Editing a nanobody against ribosome hibernation promoting factor

The target is bacterial ribosome hibernation promoting factor: MNIAITFRQMDATEAVKGYATDKITKLQKFLRQPMQTQVTVSCQNREHTVEVDLHSGTQRFHAHEASDDMYASIDKVVDKLERQIRAHKDNKKGAERASERLLTPTEDD

The starting nanobody, numbered sequentially along its chain, is: QVQLQESGGGVVGPGGSLRLACAFSGRTSGIILVAWFRQTPGEERDFVAAIMWSDNGTSYGDFVEGRFTITRDNAKNTVNLQMNFLKPEDTADYYCAALVYRGSSSTPSYWGQGTQVTVSS

This is the structural model for those sequences.
């Protein structure tokens, strides 16, 4: 497990590092192998951007979010990553079902 | 630096129980979580359980299925893994790891040496 946080175009703060680290580490329970995480935090023209690149074994996930509040951007990016990770797990379990459904044309929707 | 030492591994029959301990010492400030992983030969390490320092929140890998309990003992500086209803599939090396905040751009993990659990008839 490792979390690297880079601040660009803003001063690093312990509060932001701590908050991001705490929220991101909670993703480990959805990942089978130890996670490796790279986080970029920036602020330009009152837009607070968070970008995350997350690896677990051969799995890779990437997300970015921006808002007028850094903590909101962190919350959003973590939620986005969680949805991606959960969808990947569901696709692994549902691959057999999806194969059966994909034999049925979806254009009729 | 934080140092981790696993103990409590051994050989048990199917349906048996073991209690693993992860003792941490040295510079223990800044611990964010302690987790257990397990590894069988030729495979990647698999997530078993974690306990968060902030709220003592716990989490478990899917294969645990309610059989294991992670707990924290602040007085002893240990994190314990109670393993019940052990199956042959639980045979592995069990590692504890601590994710530690040190105030730099990187928050690394520190790992113990592992303790072997063998479940056999």
């Amino acid at each position: 497990m490792n979390i690297a946080i880079t601040f660009r175009q803003m001063d690093a703060t312990e509060a932001v590092k701590g908050y991001a680290t705490d929220k991101i580490t909670k993703l480990q329970k959805f990942l089978r192998q130890p996670m490796q995480t790279q986080v970029t935090v920036s602020c330009q023209n009152r837009e607070h951007t968070v970008e995350v690149d997350l690896h677990s074994g051969t799995q890779r996930f990437h997300a970015h979010e921006a808002s007028d509040d850094m903590y909101a951007s962190i919350d959003k990016v973590v939620d986005k990553l969680e949805r991606q990770i959960r969808a990947h797990k569901d696709n692994k379990k549902g691959a057999e079902r999806a194969s059966e459904r994909l034999l049925t044309p979806t254009e009729d929707d | 630096q934080v140092q981790l030492q696993e103990s409590g591994g051994g050989v048990v029959g199917p349906g048996g129980s073991l209690r693993l301990a992860c003792a941490f010492s040295g510079r223990t400030s800044g611990i964010i979580l302690v987790a257990w992983f397990r590894q069988t030969p030729g495979e990647e390490r698999d997530f078993v359980a974690a306990i968060m320092w902030s709220d003592n929140g716990t989490s478990y890998g899917d294969f645990v299925e309610g059989r294991f309990t992670i707990t924290r003992d602040n007085a002893k500086n240990t994190v314990n893994l109670q393993m019940n209803f052990l199956k042959p599939e639980d045979t592995a090396d069990y590692y504890c790891a601590a994710l530690v905040y040190r105030g730099s751009s990187s928050t690394p993990s520190y790992w113990g040496q592992g303790t072997q659990v063998t479940v056999s008839s």

All structures and outcomes here are computed by a structure prediction model, not measured, and real binding may differ.

The binder's L99, in CDR3, packs against the target's M1 and T25. What is the expected binding outcome of L99N?

Prediction: Probably much weaker binding than the starting design's. The model cannot place this design with confidence. A polar amide is likely a poor substitute for leucine against methionine and the methyl group of threonine.

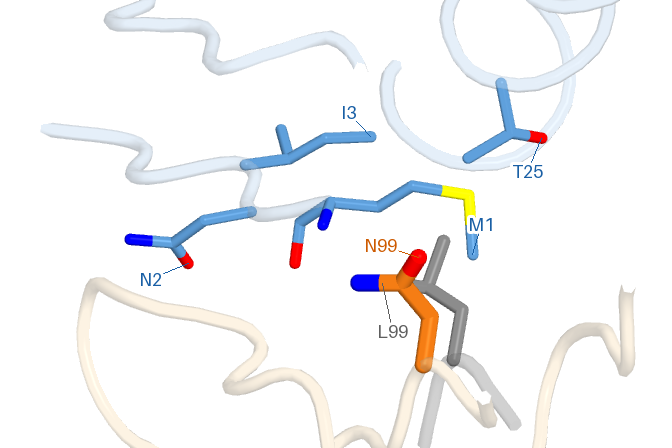
L99N beside the target's M1, N2, I3 and T25, with the old side chain in gray, the new one in orange and target residues in blue. In every panel, a dashed line is a polar contact in that particular model; the text counts only contacts that most of the models share.

Y101, also in CDR3, hydrogen-bonds to the target's E14 and rests against K17. Does Y101E bring about stronger predicted binding than the best design so far?

Prediction: No, binding weakens sharply, and no reliable pose emerges. Glutamate might pair with K17, but it gives up the ring and presumably brings a negative charge near E14.

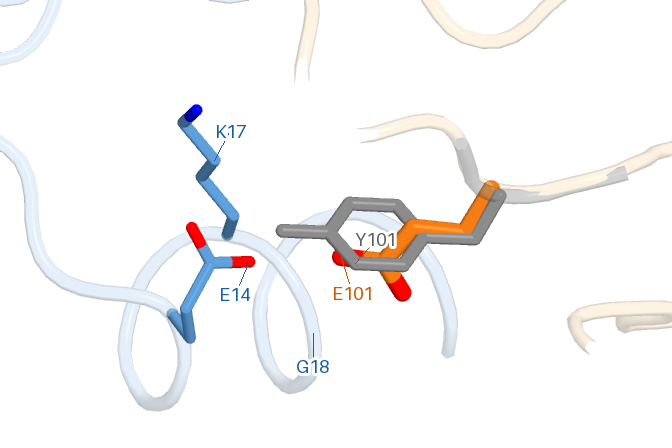
Y101E overlaid on the earlier design's pose, with the target's E14, K17 and G18.

The binder's S109, in CDR3, packs on the target's M1, pairs with it backbone to backbone, and makes a further hydrogen bond to its backbone. Should S109L be avoided?

Prediction: Yes, binding drops steeply, and the complex is no longer modelled with confidence. Leucine may be too bulky where the two main chains run so close.

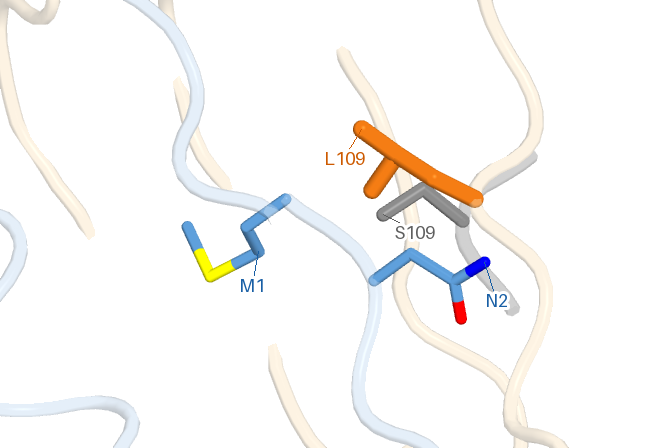
S109L with the target's M1 and N2.

Return to the binder's Y101 and its contacts with the target's E14 and K17. Is Y101R a neutral change as far as predicted binding goes?

Prediction: No, it is strongly detrimental, leaving the pose uncertain. Since both charges fare badly, the site probably favors tyrosine's uncharged combination of a ring for K17 and a hydroxyl for E14.

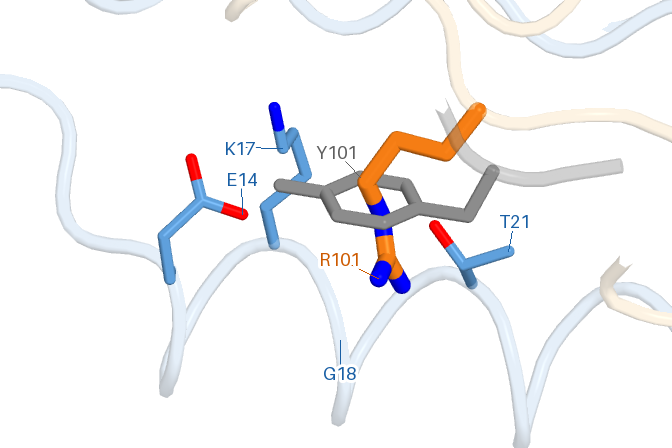
Y101R with the target's E14, K17, G18 and T21.

In CDR2, S59 lies against K29 on the target's helix. What is the expected outcome of S59Y?

Prediction: Probably greatly diminished binding. The model finds no dependable arrangement for the pair. Aromatic rings often pack well along lysine, but there may be too little room for one here.

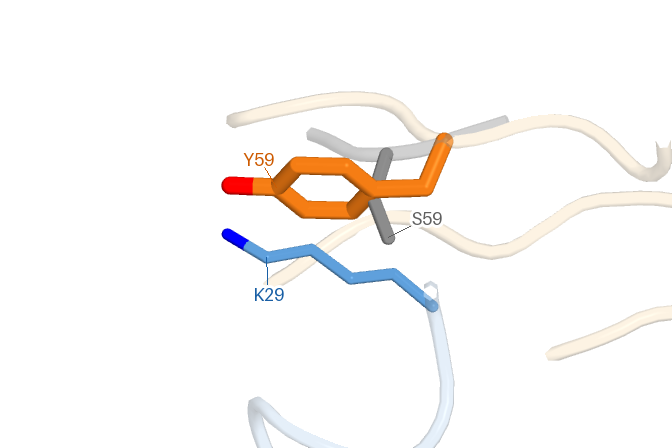
S59Y with the target's K29.

The binder's S109 holds the target's M1 through packing and hydrogen bonds. Does S109A strengthen predicted binding?

Prediction: No, binding roughly matches the best design so far, which remains the starting one. A109 keeps the backbone pairing and the packing with M1, losing only the additional hydrogen bond. Small size seems to matter more than the hydroxyl.

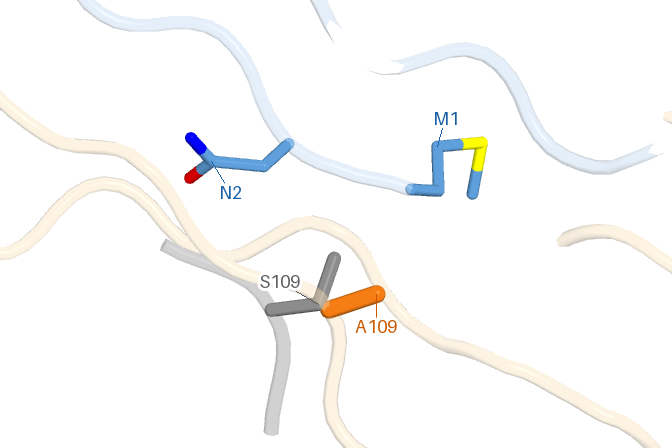
S109A with the target's M1 and N2.

S109T keeps a hydroxyl at that same contact with the target's M1 and adds a methyl group. Should it be avoided?

Prediction: Yes, binding drops. T109 still hydrogen-bonds to the backbone of M1, but the backbone pairing and packing are gone. The binder's L99 also leaves M1, and its S106 trades a hydrogen bond to the target's N2 for packing on A4. A branch so near the main chain probably shifts this stretch of CDR3.

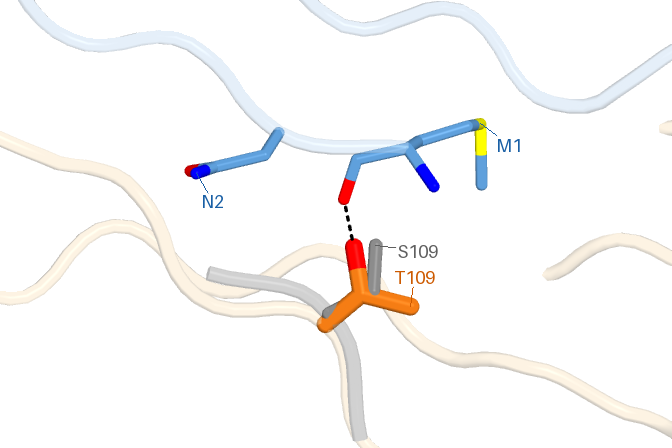
S109T with the target's M1 and N2.

S104, in CDR3, only grazes the target's K17. Is S104P neutral for predicted binding?

Prediction: No, it is highly detrimental, and no trustworthy pose is found. So faint a contact hardly explains this. Proline restricts the backbone and may disturb the neighboring S105, which pairs with I5 on the target's strand.

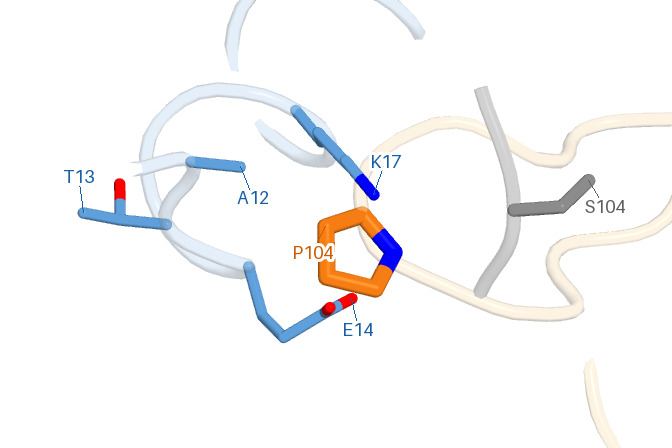
S104P overlaid on the earlier design's pose, with the target's A12, T13, E14 and K17.

In CDR1, L33 packs against the target's M1 and T25. What is the expected binding outcome of L33A?

Prediction: Probably improved binding. A33 just brushes T25, while the binder's M52 now packs on that residue. Removing leucine may relieve crowding and let the neighbors settle against the helix. This becomes the best design so far, and L33A is carried forward.

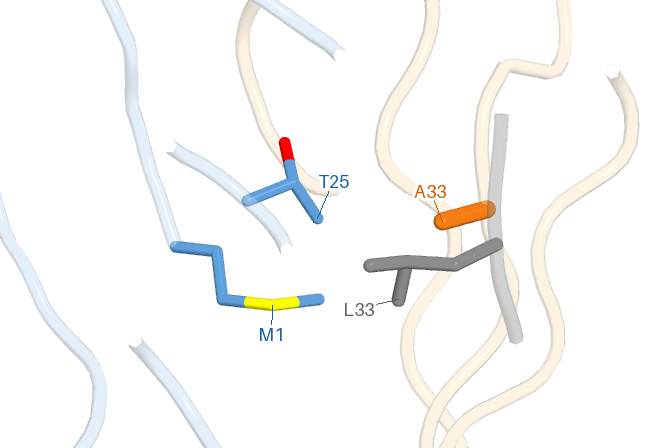
L33A with the target's M1 and T25.

The binder's L99 still contacts the target's M1 and T25. Does L99F give stronger predicted binding than the best design so far?

Prediction: No, binding weakens greatly. F99 touches M1 but not T25, and the binder's S109 loses both its backbone pairing and its packing with M1. Being hydrophobic is apparently not enough, as the ring may displace the start of the target's chain.

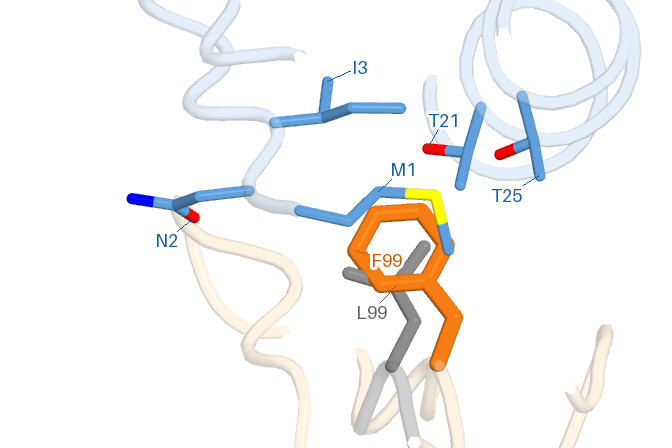
L99F with the target's M1, N2, I3, T21 and T25.

S109N places an amide where the binder's serine packs on and hydrogen-bonds with the target's M1. Should it be avoided?

Prediction: Yes, binding falls a long way. N109 keeps the packing and a hydrogen bond to M1's backbone, but the backbone pairing disappears. The binder's D46 and S106 lose their hydrogen bonds to the target's Q33 and N2, respectively, and its D55 sits close to the like-charged D22. The larger side chain seems to unsettle even distant parts of the interface.

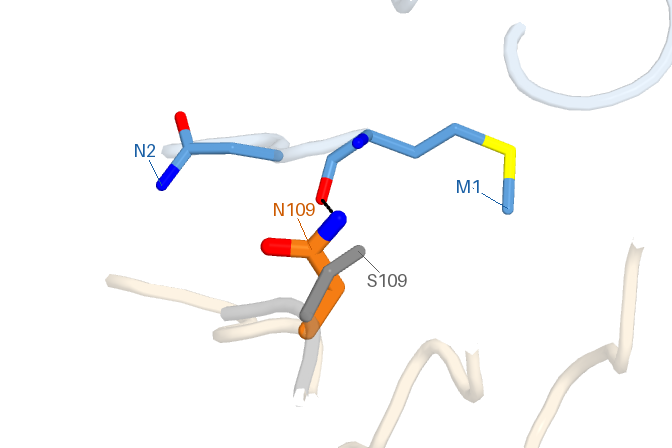
S109N with the target's M1 and N2.

S109M offers a long, flexible side chain in place of the serine bonded to the target's M1. Is it neutral for predicted binding?

Prediction: No, it is very detrimental. M109 packs on M1 but makes neither of serine's hydrogen bonds. The binder's D46 and S106 again lose their bonds to Q33 and N2, although S106 gains contact with the target's A4. Every replacement larger than serine has fared worse, which suggests a limit on space.

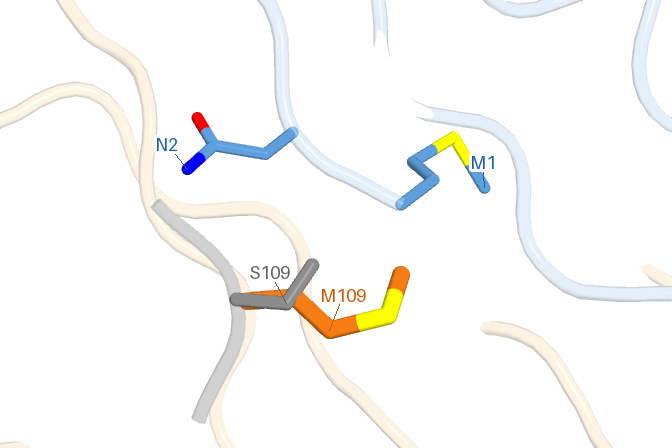
S109M with the target's M1 and N2.

In CDR2, S54 hydrogen-bonds to D22 on the target's helix. What is the expected outcome of S54F?

Prediction: Probably much diminished binding. F54 makes no consistent contact with the target. A ring cannot donate the hydrogen bond that the carboxylate accepts, so the edit likely removes a useful link and offers nothing back.

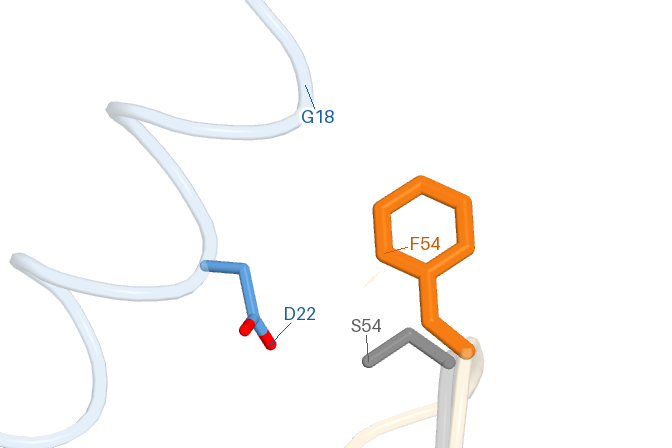
S54F with the target's G18 and D22.

Next door, the binder's D55 forms a salt bridge with the target's K26. Does D55R bring about stronger predicted binding?

Prediction: No, binding weakens severely. The bridge is gone, and R55 makes only glancing contact with the target's D22. The binder's S54 loses its bond to D22, M52 leaves T25, and D46 loses its bond to Q33. A positive charge near K26 probably pushes CDR2 out of position.

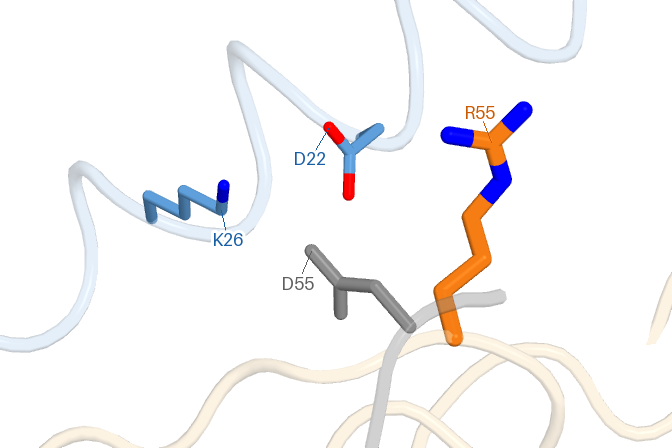
D55R with the target's D22 and K26.

L99S puts a small polar residue where the binder's leucine packs on the target's M1 and T25. Should it be avoided?

Prediction: Yes, binding drops. S99 hydrogen-bonds to the backbone of M1, but leucine's packing is lost. The binder's S109 gives up its backbone pairing and packing with M1 and bonds to the target's N2, which S106 releases. The new polar contacts apparently cannot replace a well-fitted aliphatic side chain.

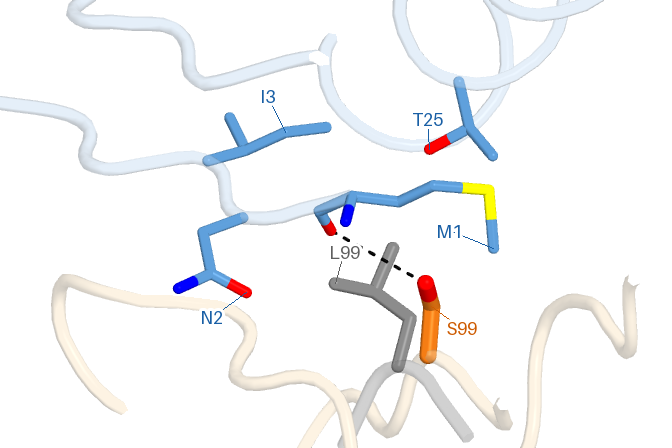
L99S with the target's M1, N2, I3 and T25.

In CDR1, I32 rests on T21 of the target's helix. Is I32V neutral as far as predicted binding goes?

Prediction: No, it is beneficial. V32 still packs on T21, so the contacts do not explain the gain, though the shorter side chain may fit more comfortably. I32V joins L33A in the best design so far.

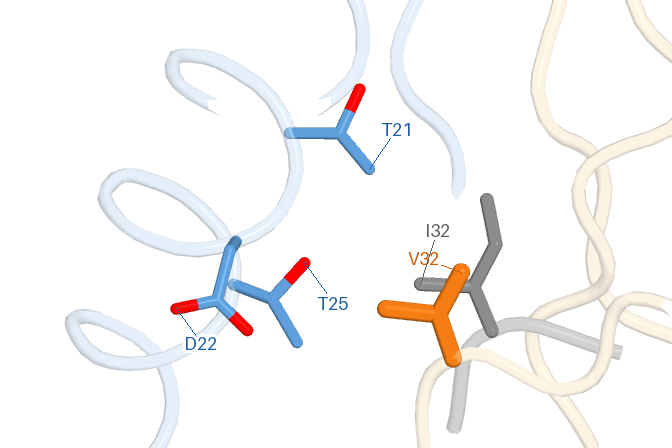
I32V with the target's T21, D22 and T25.

The binder's A35, also in CDR1, touches the target's M1. What is the expected binding outcome of A35F?

Prediction: Probably improved binding. F35 keeps the contact with M1 and extends to the target's T25 and Q28. The ring likely fills space between M1 and the helix. L33A may have helped make room, but A35F is not tested without it. This edit is kept too.

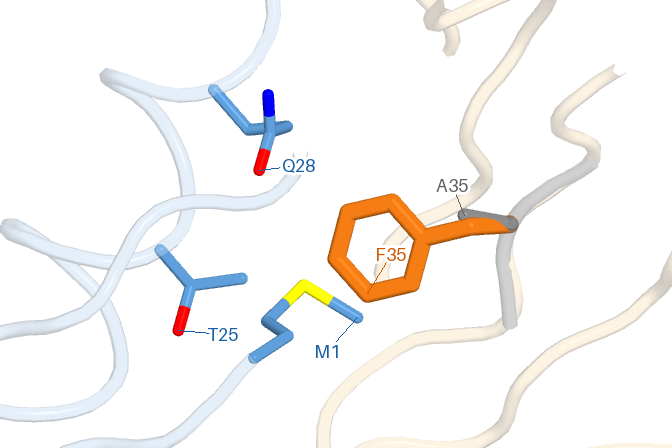
A35F with the target's M1, T25 and Q28.

The best design overall carries I32V, L33A and A35F. It has a confidently modelled interface and is predicted to bind far better than the starting design.

Its sequence is: QVQLQESGGGVVGPGGSLRLACAFSGRTSGIVAVFWFRQTPGEERDFVAAIMWSDNGTSYGDFVEGRFTITRDNAKNTVNLQMNFLKPEDTADYYCAALVYRGSSSTPSYWGQGTQVTVSS

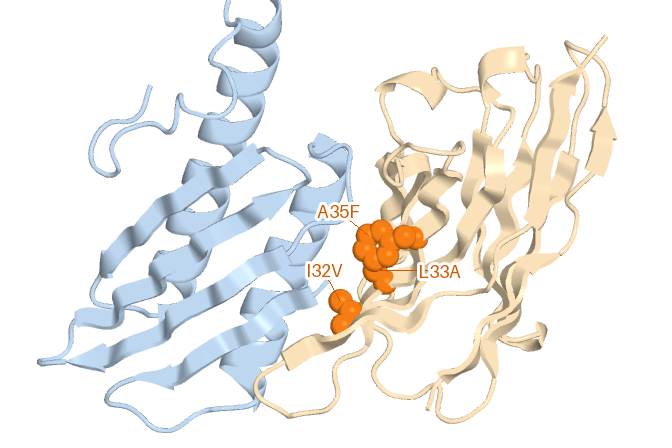
The whole final complex, with the target in pale blue, the binder in pale orange and the side chains that differ from the start as orange spheres.

What, then, does this target want from a binder? The predictions favor fitted hydrophobic packing around the target's M1, I3, T21, T25 and Q28. On the binder, that means valine at 32, a small residue at 33, an aromatic ring at 35 and leucine at 99, supported by M52. CDR3 runs along the target's first strand, with S105 and T107 pairing backbone to backbone with I5 and I3, and position 109 is best kept as small as serine or alanine.

Along the target's helix, the predictions favor the binder's tyrosine at 101 for E14 and K17, a small hydrogen-bond donor at 54 for D22, and an acid at 55 for K26. The framework also takes part in the model, though its contacts are untested by edits. F37, F47 and W111 pack on the target, while D46 and D62 form salt bridges with its R32 and K89.

The changes to avoid, according to the predictions, are anything larger than serine at binder position 109, polar or aromatic replacements at 99, a charge at 101, proline at 104, large rings at 54 or 59, and charge reversal at 55.